Designing a minibinder against a Bursaphelenchus CARD protein

The target is a CARD domain-containing protein from Bursaphelenchus, possibly just one domain of it.

Target sequence: MNITEHSAEIPLNPSRQQLEHEKSLNMERVRKQLTDVNIRDLVPTLVARQVLRTYEMSTVYSKTDPDGQLDKLIELLRTRNHWLGPLIDALIRSGQTTVAENLLRHTQSEM

The site is a mostly helical surface. Target residues Ile88, Ile92 and Leu104 supply hydrophobic patches, with charged Arg49, Asp89, Arg93, Glu101 and Arg105 around them. The binder has 67 residues and presents two helices.

Starting design: SSRRLRREIRAYRRIKARLIERYRRIVASGDLSPEELEAVAEQYLEIVRSVGESFAERRRELLREEQ

Modelled complex:
């Protein structure tokens, strides 16, 4: 693909289109990015940052498999207005800095 | 350790820069209603604030370890 075709591929209302992809992909993409992350490692920071309460921590740990833990975490994050910053913090503190950075790198593939 | 903290601080710095860049592109579009712009501004301001607090905390921890 040559670079001169970039101008011919500029979509109508590119910022609106990108905003919708960000909203649509935030949780779907977050789930995919966390597939190989040990969810149990994220929970203590999320409790410390008050995104999860202690009761909600117990519901995540009660799941017997990693996919169940991930699904429960995503379900809880959907109920929060301010979850992305604390999730980034939890990822960085647990040694998952590449995952944290990749959560925000998707603009090139999404237009 | 100091090496780990420096790596974390670099990650926070890159993430903050990417958040600001995404916000600027969304605002520059000119396609959003005033209500949509307010919602996006609130969302991004809170994320940047949260990341900035984490960044500042890690910087203070690094300075303490290097004393």
């Amino acid at each position: 693909m040559n670079i001169t075709e970039h101008s011919a591929e500029i979509p109508l209302n590119p910022s609106r289109q990108q905003l919708e992809h960000e909203k649509s992909l935030n949780m779907e993409r977050v789930r995919k990015q966390l597939t190989d992350v040990n969810i149990r490692d994220l929970v203590p920071t999320l409790v410390a940052r008050q995104v999860l309460r202690t009761y909600e921590m117990s519901t995540v740990y009660s799941k017997t498999d990693p996919d169940g833990q991930l699904d429960k975490l995503i379900e809880l994050l959907r109920t929060r207005n301010h979850w992305l910053g604390p999730l980034i913090d939890a990822l960085i503190r647990s040694g998952q800095t590449t995952v944290a950075e990749n959560l925000l790198r998707h603009t090139q593939s999404e237009m | 350790s100091s090496r780990r903290l420096r790596r974390e601080i670099r990650a926070y710095r890159r993430i903050k820069a990417r958040l600001i860049e995404r916000y600027r592109r969304i605002v520059a579009s000119g396609d959003l209603s005033p209500e949509e712009l307010e919602a996006v501004a609130e969302q991004y301001l809170e994320i940047v604030r949260s990341v900035g607090e984490s960044f500042a905390e890690r910087r203070r921890e690094l300075l303490r370890e290097e004393q």

All structures are computed, and whether binding rises or falls is a prediction that no measurement has confirmed. Each step modifies the running best and is compared with it; substitutions carry forward only when the modelled interface improves.

1. Q: In the binder's second helix, Ser54 hydrogen-bonds to target Asp89, while Arg59 has no lasting contact. What does S54A/R59L do? A: The modelled interface improves, and the pair enters the running best. The binder repositions, with Ala54 against target Asp89, Ile92 and Arg93 and Leu59 still out of contact. Binder Arg22 gains hydrogen bonds to the target backbone, while binder Tyr12 lets go of Asp89. A small nonpolar side chain may allow closer seating, though neither substitution is tested alone.

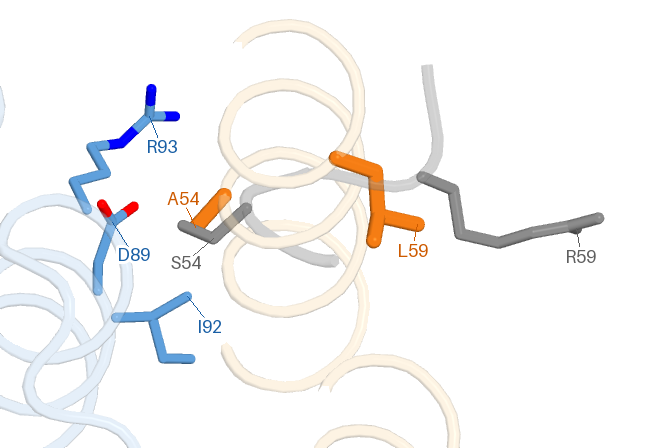
S54A/R59L near target Asp89, Ile92 and Arg93, with the old binder overlaid on the new pose; old side chains are gray, new ones orange and target residues blue. Dashes in these pictures mark polar contacts in a single prediction; the description keeps to bonds found in a majority of the models.

2. Q: Binder Arg18, in the first helix, lies against target Leu104 and close to the like charge of Arg105. How does R18I fare? A: It improves the modelled interface and joins the running best. Ile18 rests on target Glu101, Leu104 and Arg105, probably relieving repulsion while keeping a nonpolar surface against the leucine.

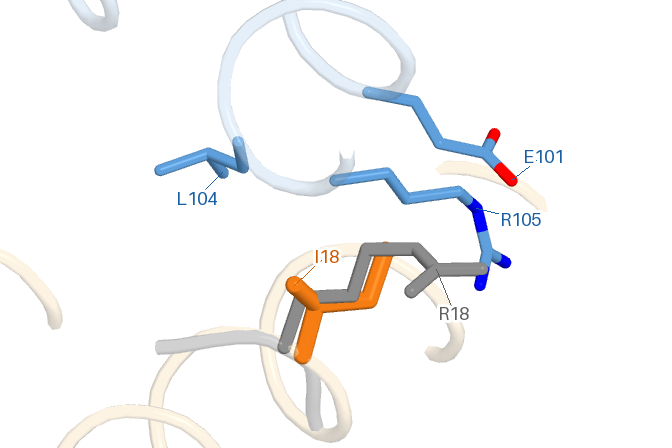
R18I with target Glu101, Leu104 and Arg105.

3. Q: One turn away, binder Ile15 touches target Ile92 and Glu101. What comes of I15M? A: The modelled interface deteriorates. Met15 keeps both partners and also reaches target Ala100 and Leu104, so lost contact is not the explanation. Flexible methionine may cost more to hold still than compact, branched isoleucine.

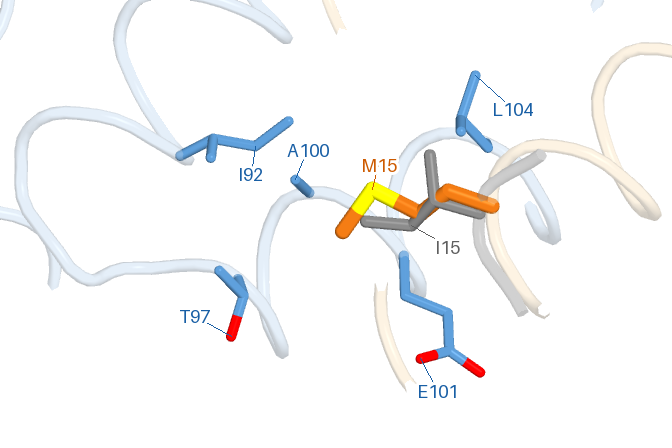
I15M among target Ile92, Ala100, Glu101 and Leu104.

4. Q: What about I15M/A39R, which changes that same isoleucine and Ala39, a second-helix residue clear of the target? A: Again the modelled interface deteriorates. Met15 spreads out as before and Arg39 finds no steady partner, so the result plausibly reflects the methionine.

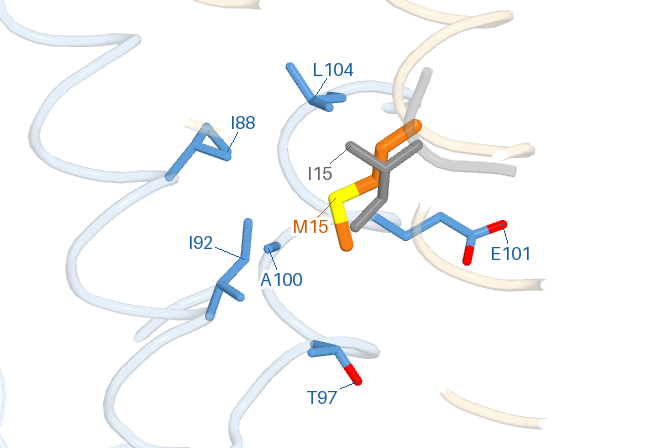
I15M beside target Ile88, Ile92, Ala100 and Leu104.

5. Q: Binder Arg22, in the first helix, hydrogen-bonds to the backbone of target Leu104 and Thr107 and leans on Leu104. What happens with R22K? A: This substitution makes the modelled interface deteriorate. Lys22 retains those contacts, leaving the cause uncertain. Arginine's broad, flat guanidinium group may engage backbone carbonyls better than lysine's amine.

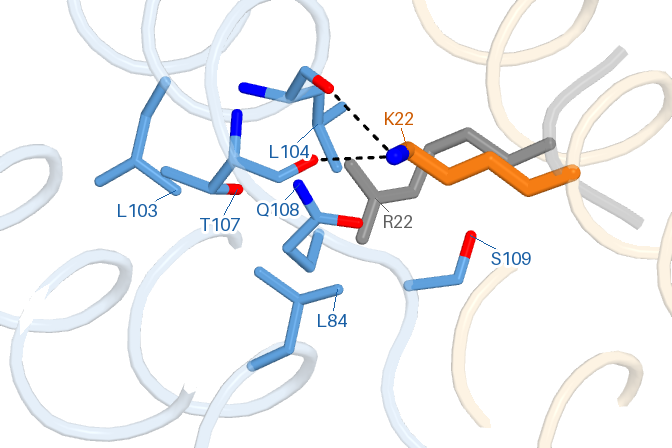
R22K near target Leu104, Thr107 and Gln108.

6. Q: Binder Ser50, in the second helix, hydrogen-bonds to target Arg49 and Asp89, and Ile15 rests on target Ile92 and Glu101. Where does I15M/S50T lead? A: To a modelled interface that deteriorates sharply. Met15 behaves as before, while Thr50 touches Asp89 without either hydrogen bond. The drop exceeds that of I15M alone, suggesting that threonine's extra methyl group spoils the hydroxyl's placement.

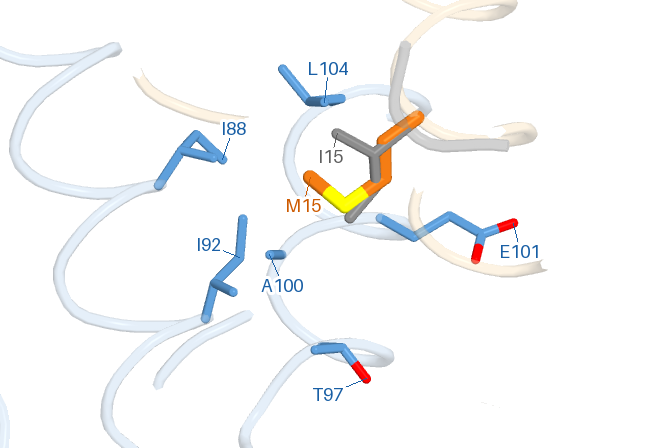
I15M with target Ile92, Ala100, Glu101 and Leu104.

7. Q: Binder Leu19 sits against target Leu104 from the first helix. What is the effect of L19T? A: The modelled interface deteriorates. Thr19 only grazes Leu104, and binder Arg22 stops resting on it too. Threonine is probably too short and polar to cover this hydrophobic spot.

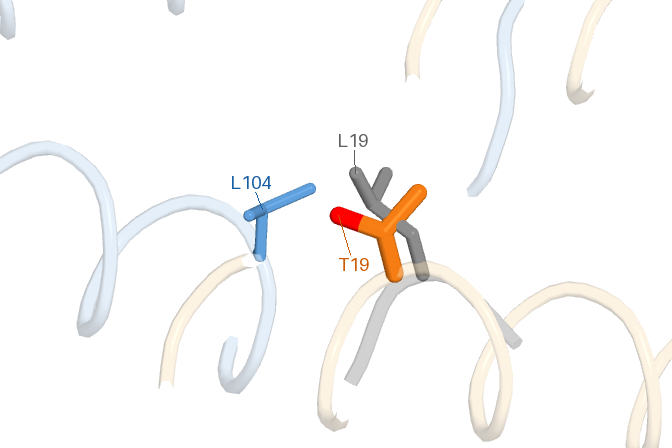
L19T opposite target Leu104.

8. Q: Binder Phe55, in the second helix, covers target Ile92 and Thr97. How does F55L compare? A: With leucine, the modelled interface deteriorates. Leu55 holds no steady contact and the binder shifts, losing the hydrogen bonds from its Gln43 to target Glu110 and its Ser50 to Asp89. The aromatic ring's reach seems to help fix the pose.

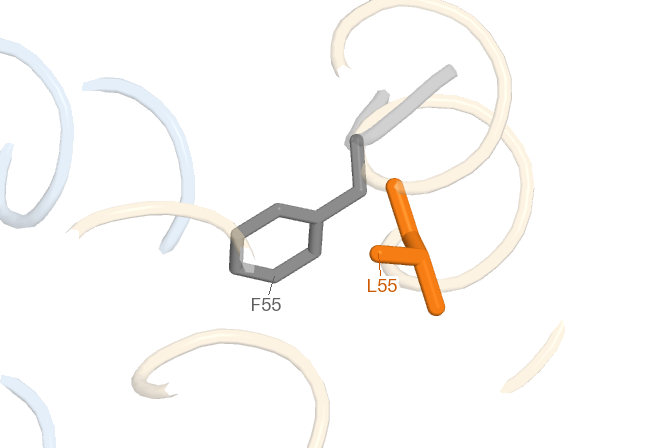
F55L, with the old binder overlaid on the new pose and no target residue near enough to draw.

9. Q: Binder Ile15 contacts target Ile92 and Glu101, and second-helix Ile47 lies over target Gly85. What follows from I15F/I47P? A: The modelled interface deteriorates severely, and no reliable placement of the binder emerges. Phenylalanine could crowd the site and proline could disrupt the helix, but their effects cannot be separated.

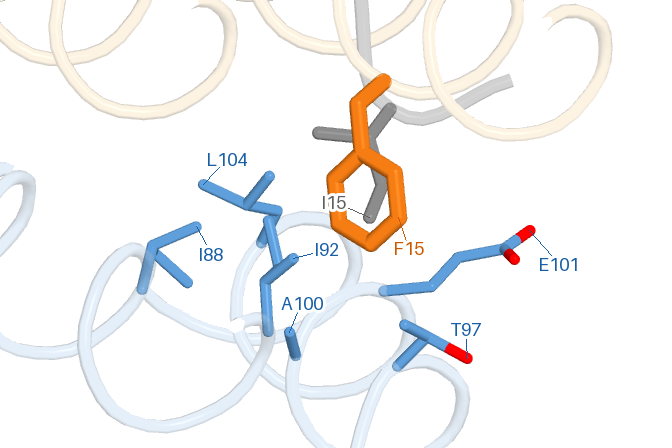
I15F with target Ile88, Ile92, Glu101 and Leu104.

10. Q: Binder Ala54 sits by target Asp89, Ile92 and Arg93. What does A54E bring? A: The modelled interface deteriorates markedly. Glu54 forms a salt bridge with Arg93 but also approaches negative Asp89, and the binder moves, breaking the same hydrogen bonds as in step 8. Repulsion and bulk probably outweigh the new attraction.

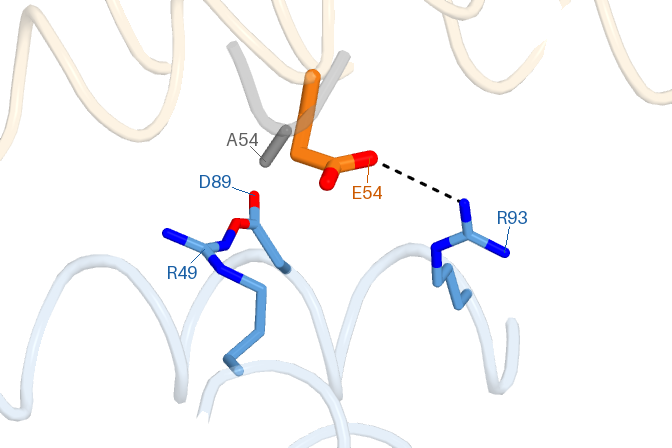
A54E by target Arg49, Asp89 and Arg93, with the old binder overlaid on the new pose.

11. Q: How does I15T affect the binder position facing target Ile92 and Glu101? A: Here the modelled interface deteriorates steeply, leaving no trustworthy pose. Threonine is branched like isoleucine but smaller and polar, so this position apparently needs hydrophobic bulk as well as shape.

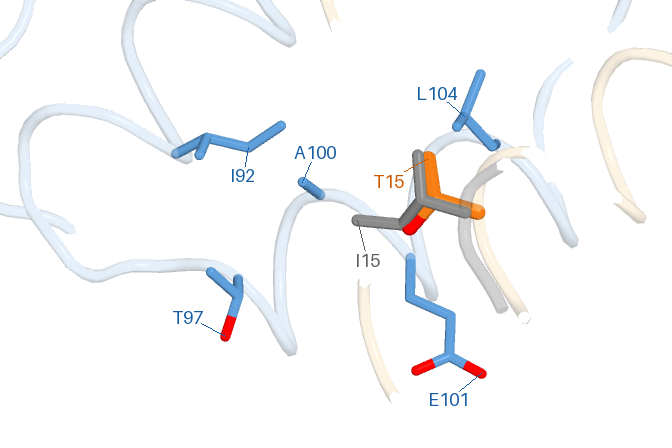
I15T amid target Ile92, Thr97, Glu101 and Leu104.

12. Q: Binder Glu57, in the second helix, just brushes target Arg93. What is the result of E57A? A: The modelled interface is essentially unchanged, and the running best keeps Glu57. Ala57 is equally marginal to Arg93, suggesting that this charge contributes little in the current pose.

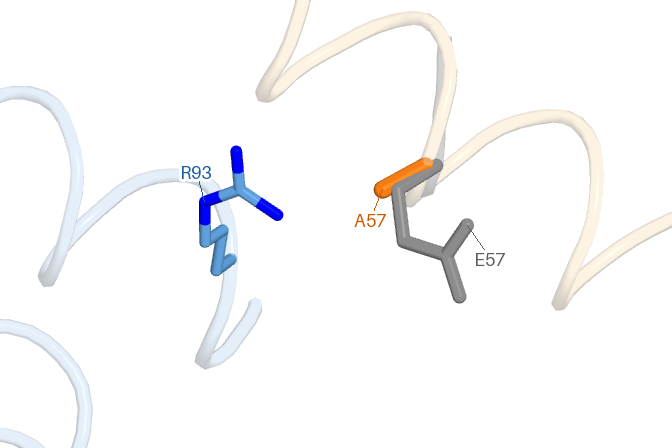
E57A near target Arg93.

13. Q: Second-helix Glu53 also skims target Arg93, while binder Ile15 meets target Ile92 and Glu101. What does I15M/E53D give? A: The modelled interface deteriorates greatly, more than with I15M alone. Met15 again adds target Ala100 and Leu104, and Asp53 still hardly reaches Arg93. The contacts leave the extra loss unexplained, though aspartate generally suits helices less well than glutamate.

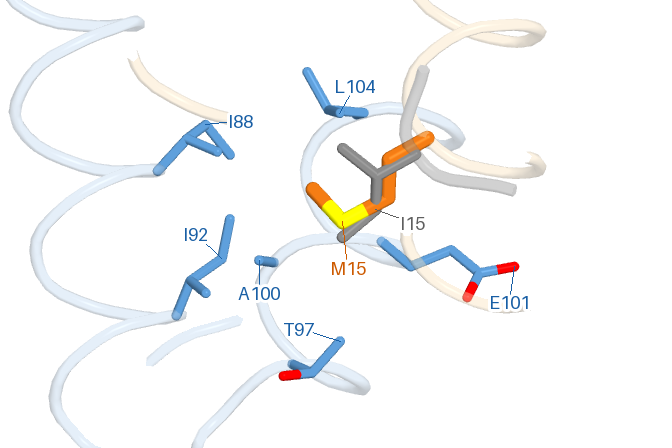
I15M facing target Ile88, Ile92, Ala100 and Leu104.

14. Q: Binder Arg22 holds the target backbone, and second-helix Glu61 has only a glancing contact with target Arg93. How does R22K/E61Q turn out? A: As with R22K alone, the modelled interface deteriorates. Lys22 keeps the backbone bonds, Gln61 stays peripheral, and binder Ile18 leaves target Glu101. The lysine may well account for the loss.

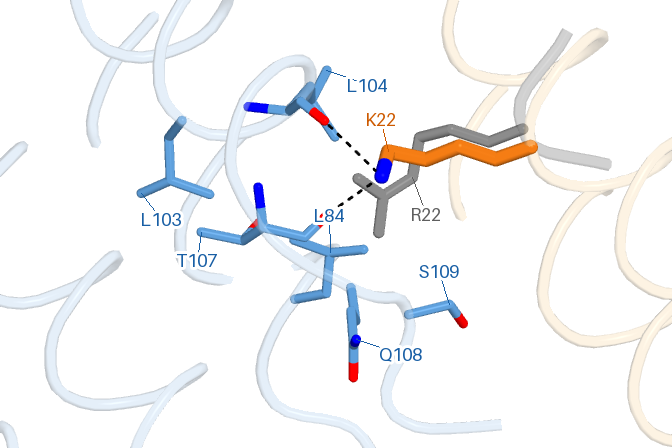
R22K beside target Leu104, Thr107 and Ser109.

15. Q: Binder Leu19 and Arg22 both rest on target Leu104. What happens under L19T/R22K? A: The modelled interface deteriorates heavily, beyond either substitution alone. Thr19 scarcely meets Leu104, and although Lys22 keeps its backbone bonds, binder Ser50 loses its bond to target Asp89. The two penalties appear to accumulate.

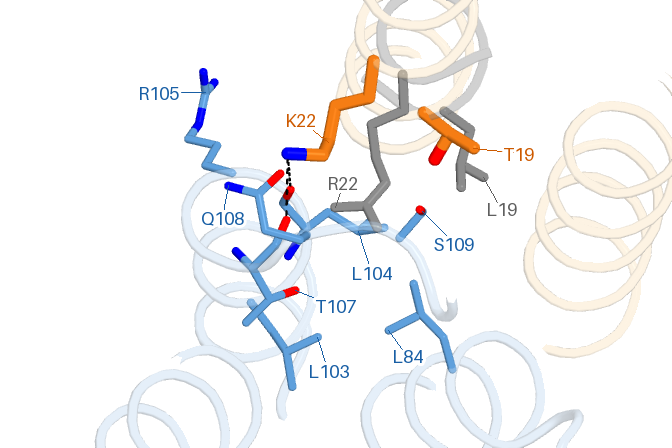
L19T/R22K around target Leu104, Arg105 and Thr107.

16. Q: First-helix Glu8 is only lightly in touch with target Thr97, as is binder Glu53 with target Arg93. What about E8N/E53D? A: A large deterioration of the modelled interface follows. The binder shifts, Asn8 settles on target Ile92, Asp53 has no stable partner, and binder Gln43 and Ser50 lose their bonds to Glu110 and Asp89. Both new residues are weaker helix formers, which may matter, but neither is tested alone.

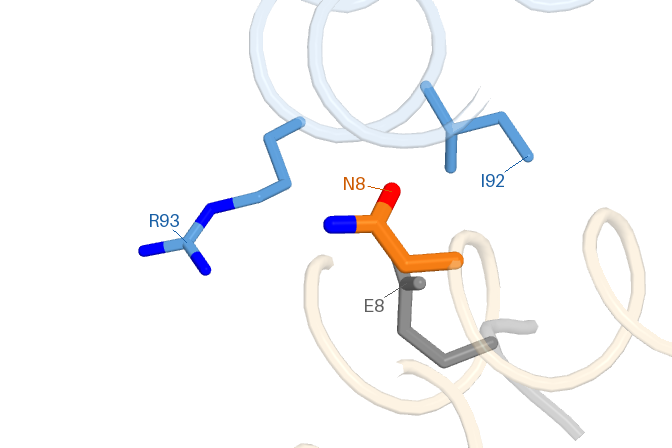
E8N near target Ile92 and Arg93, with the old binder overlaid on the new pose.

17. Q: Binder Arg58, in the second helix, lies against target Gly95 in a loop. What does the charge reversal R58E do? A: The modelled interface deteriorates strongly. Glu58 pairs with target Arg93, but the pose changes, and binder Ser50 parts from Asp89 and Val51 from Ile92. As in step 10, the salt bridge seems to come at the expense of a better arrangement.

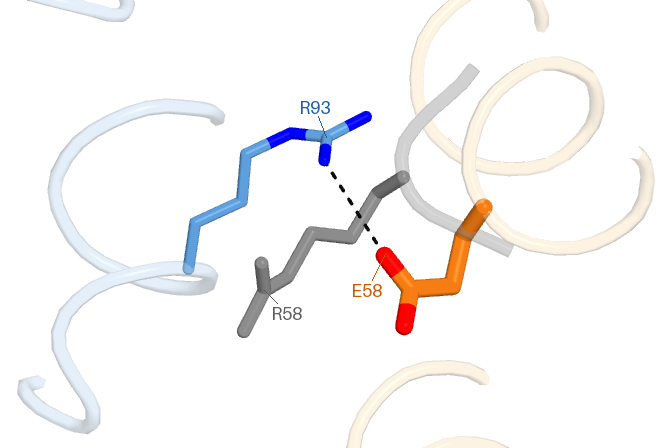
R58E with target Arg93, the old binder overlaid on the new pose.

18. Q: Binder Ile15 lies on target Ile92 and Glu101, whereas second-helix Val40 has no regular target contact. What results from I15H/V40A? A: The modelled interface deteriorates drastically, and the binder cannot be placed with confidence. A polar ring at position 15 is a plausible cause, given step 11, but Ala40 may contribute.

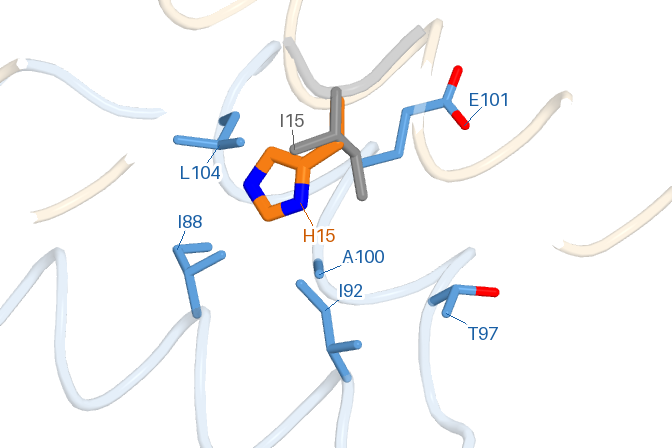
I15H near target Ile92, Glu101 and Leu104, with the variant overlaid on the earlier design's pose.

19. Q: Binder Arg22 bonds to the backbone of target Leu104 and Thr107, and second-helix Gln43 bonds to target Glu110. How does R22M/Q43P fare? A: The modelled interface deteriorates substantially. Met22 moves against target Gln108 and Met111, and Pro43 against His82. Neither side chain can donate the former hydrogen bonds, and proline may distort the helix; their shares of the loss are unknown.

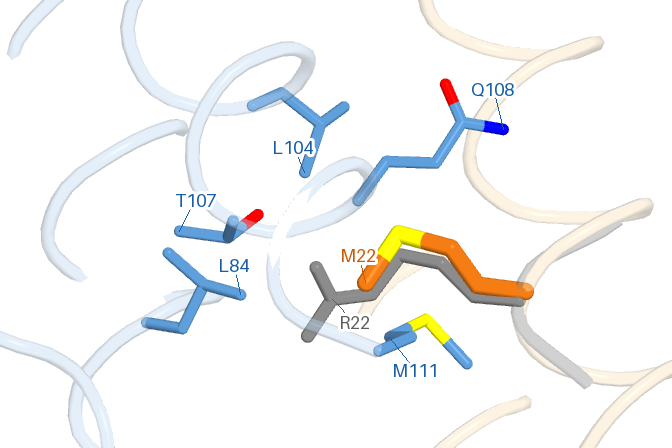
R22M near target Leu104, Thr107, Gln108 and Met111.

The overall best is the design from step 2, carrying R18I/S54A/R59L. Its modelled interface is confidently predicted and much improved over the start.

Final design: SSRRLRREIRAYRRIKAILIERYRRIVASGDLSPEELEAVAEQYLEIVRSVGEAFAERLRELLREEQ

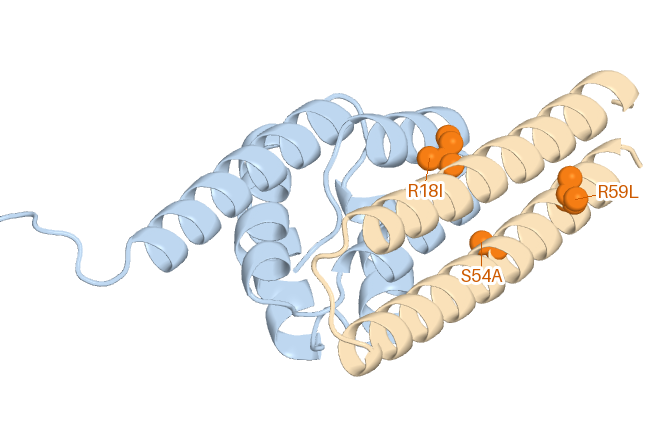
The final complex, with the target pale blue, the binder pale orange and side chains differing from the start as orange spheres.

What does this target want from a binder? The predictions favor hydrophobic side chains of well-matched shape: binder Ile15 and Phe55 on target Ile92, and binder Ile18 and Leu19 on target Leu104. They also favor specific polar anchors, namely arginine at binder position 22 against the target backbone and, less directly tested, Ser50 against target Arg49 and Asp89 and Gln43 against target Glu110. Position 54 does best small and uncharged, position 58 prefers arginine to glutamate, and position 57 tolerates alanine.

The predictions argue against a positive charge at binder position 18 beside target Arg105, glutamates at 54 or 58 reaching for target Arg93, smaller side chains at 19 or 55, and every tested replacement of Ile15. Helix prolines and Asp53 are also suspect, though they appear only in combinations. An added contact or salt bridge does not by itself make a better modelled interface.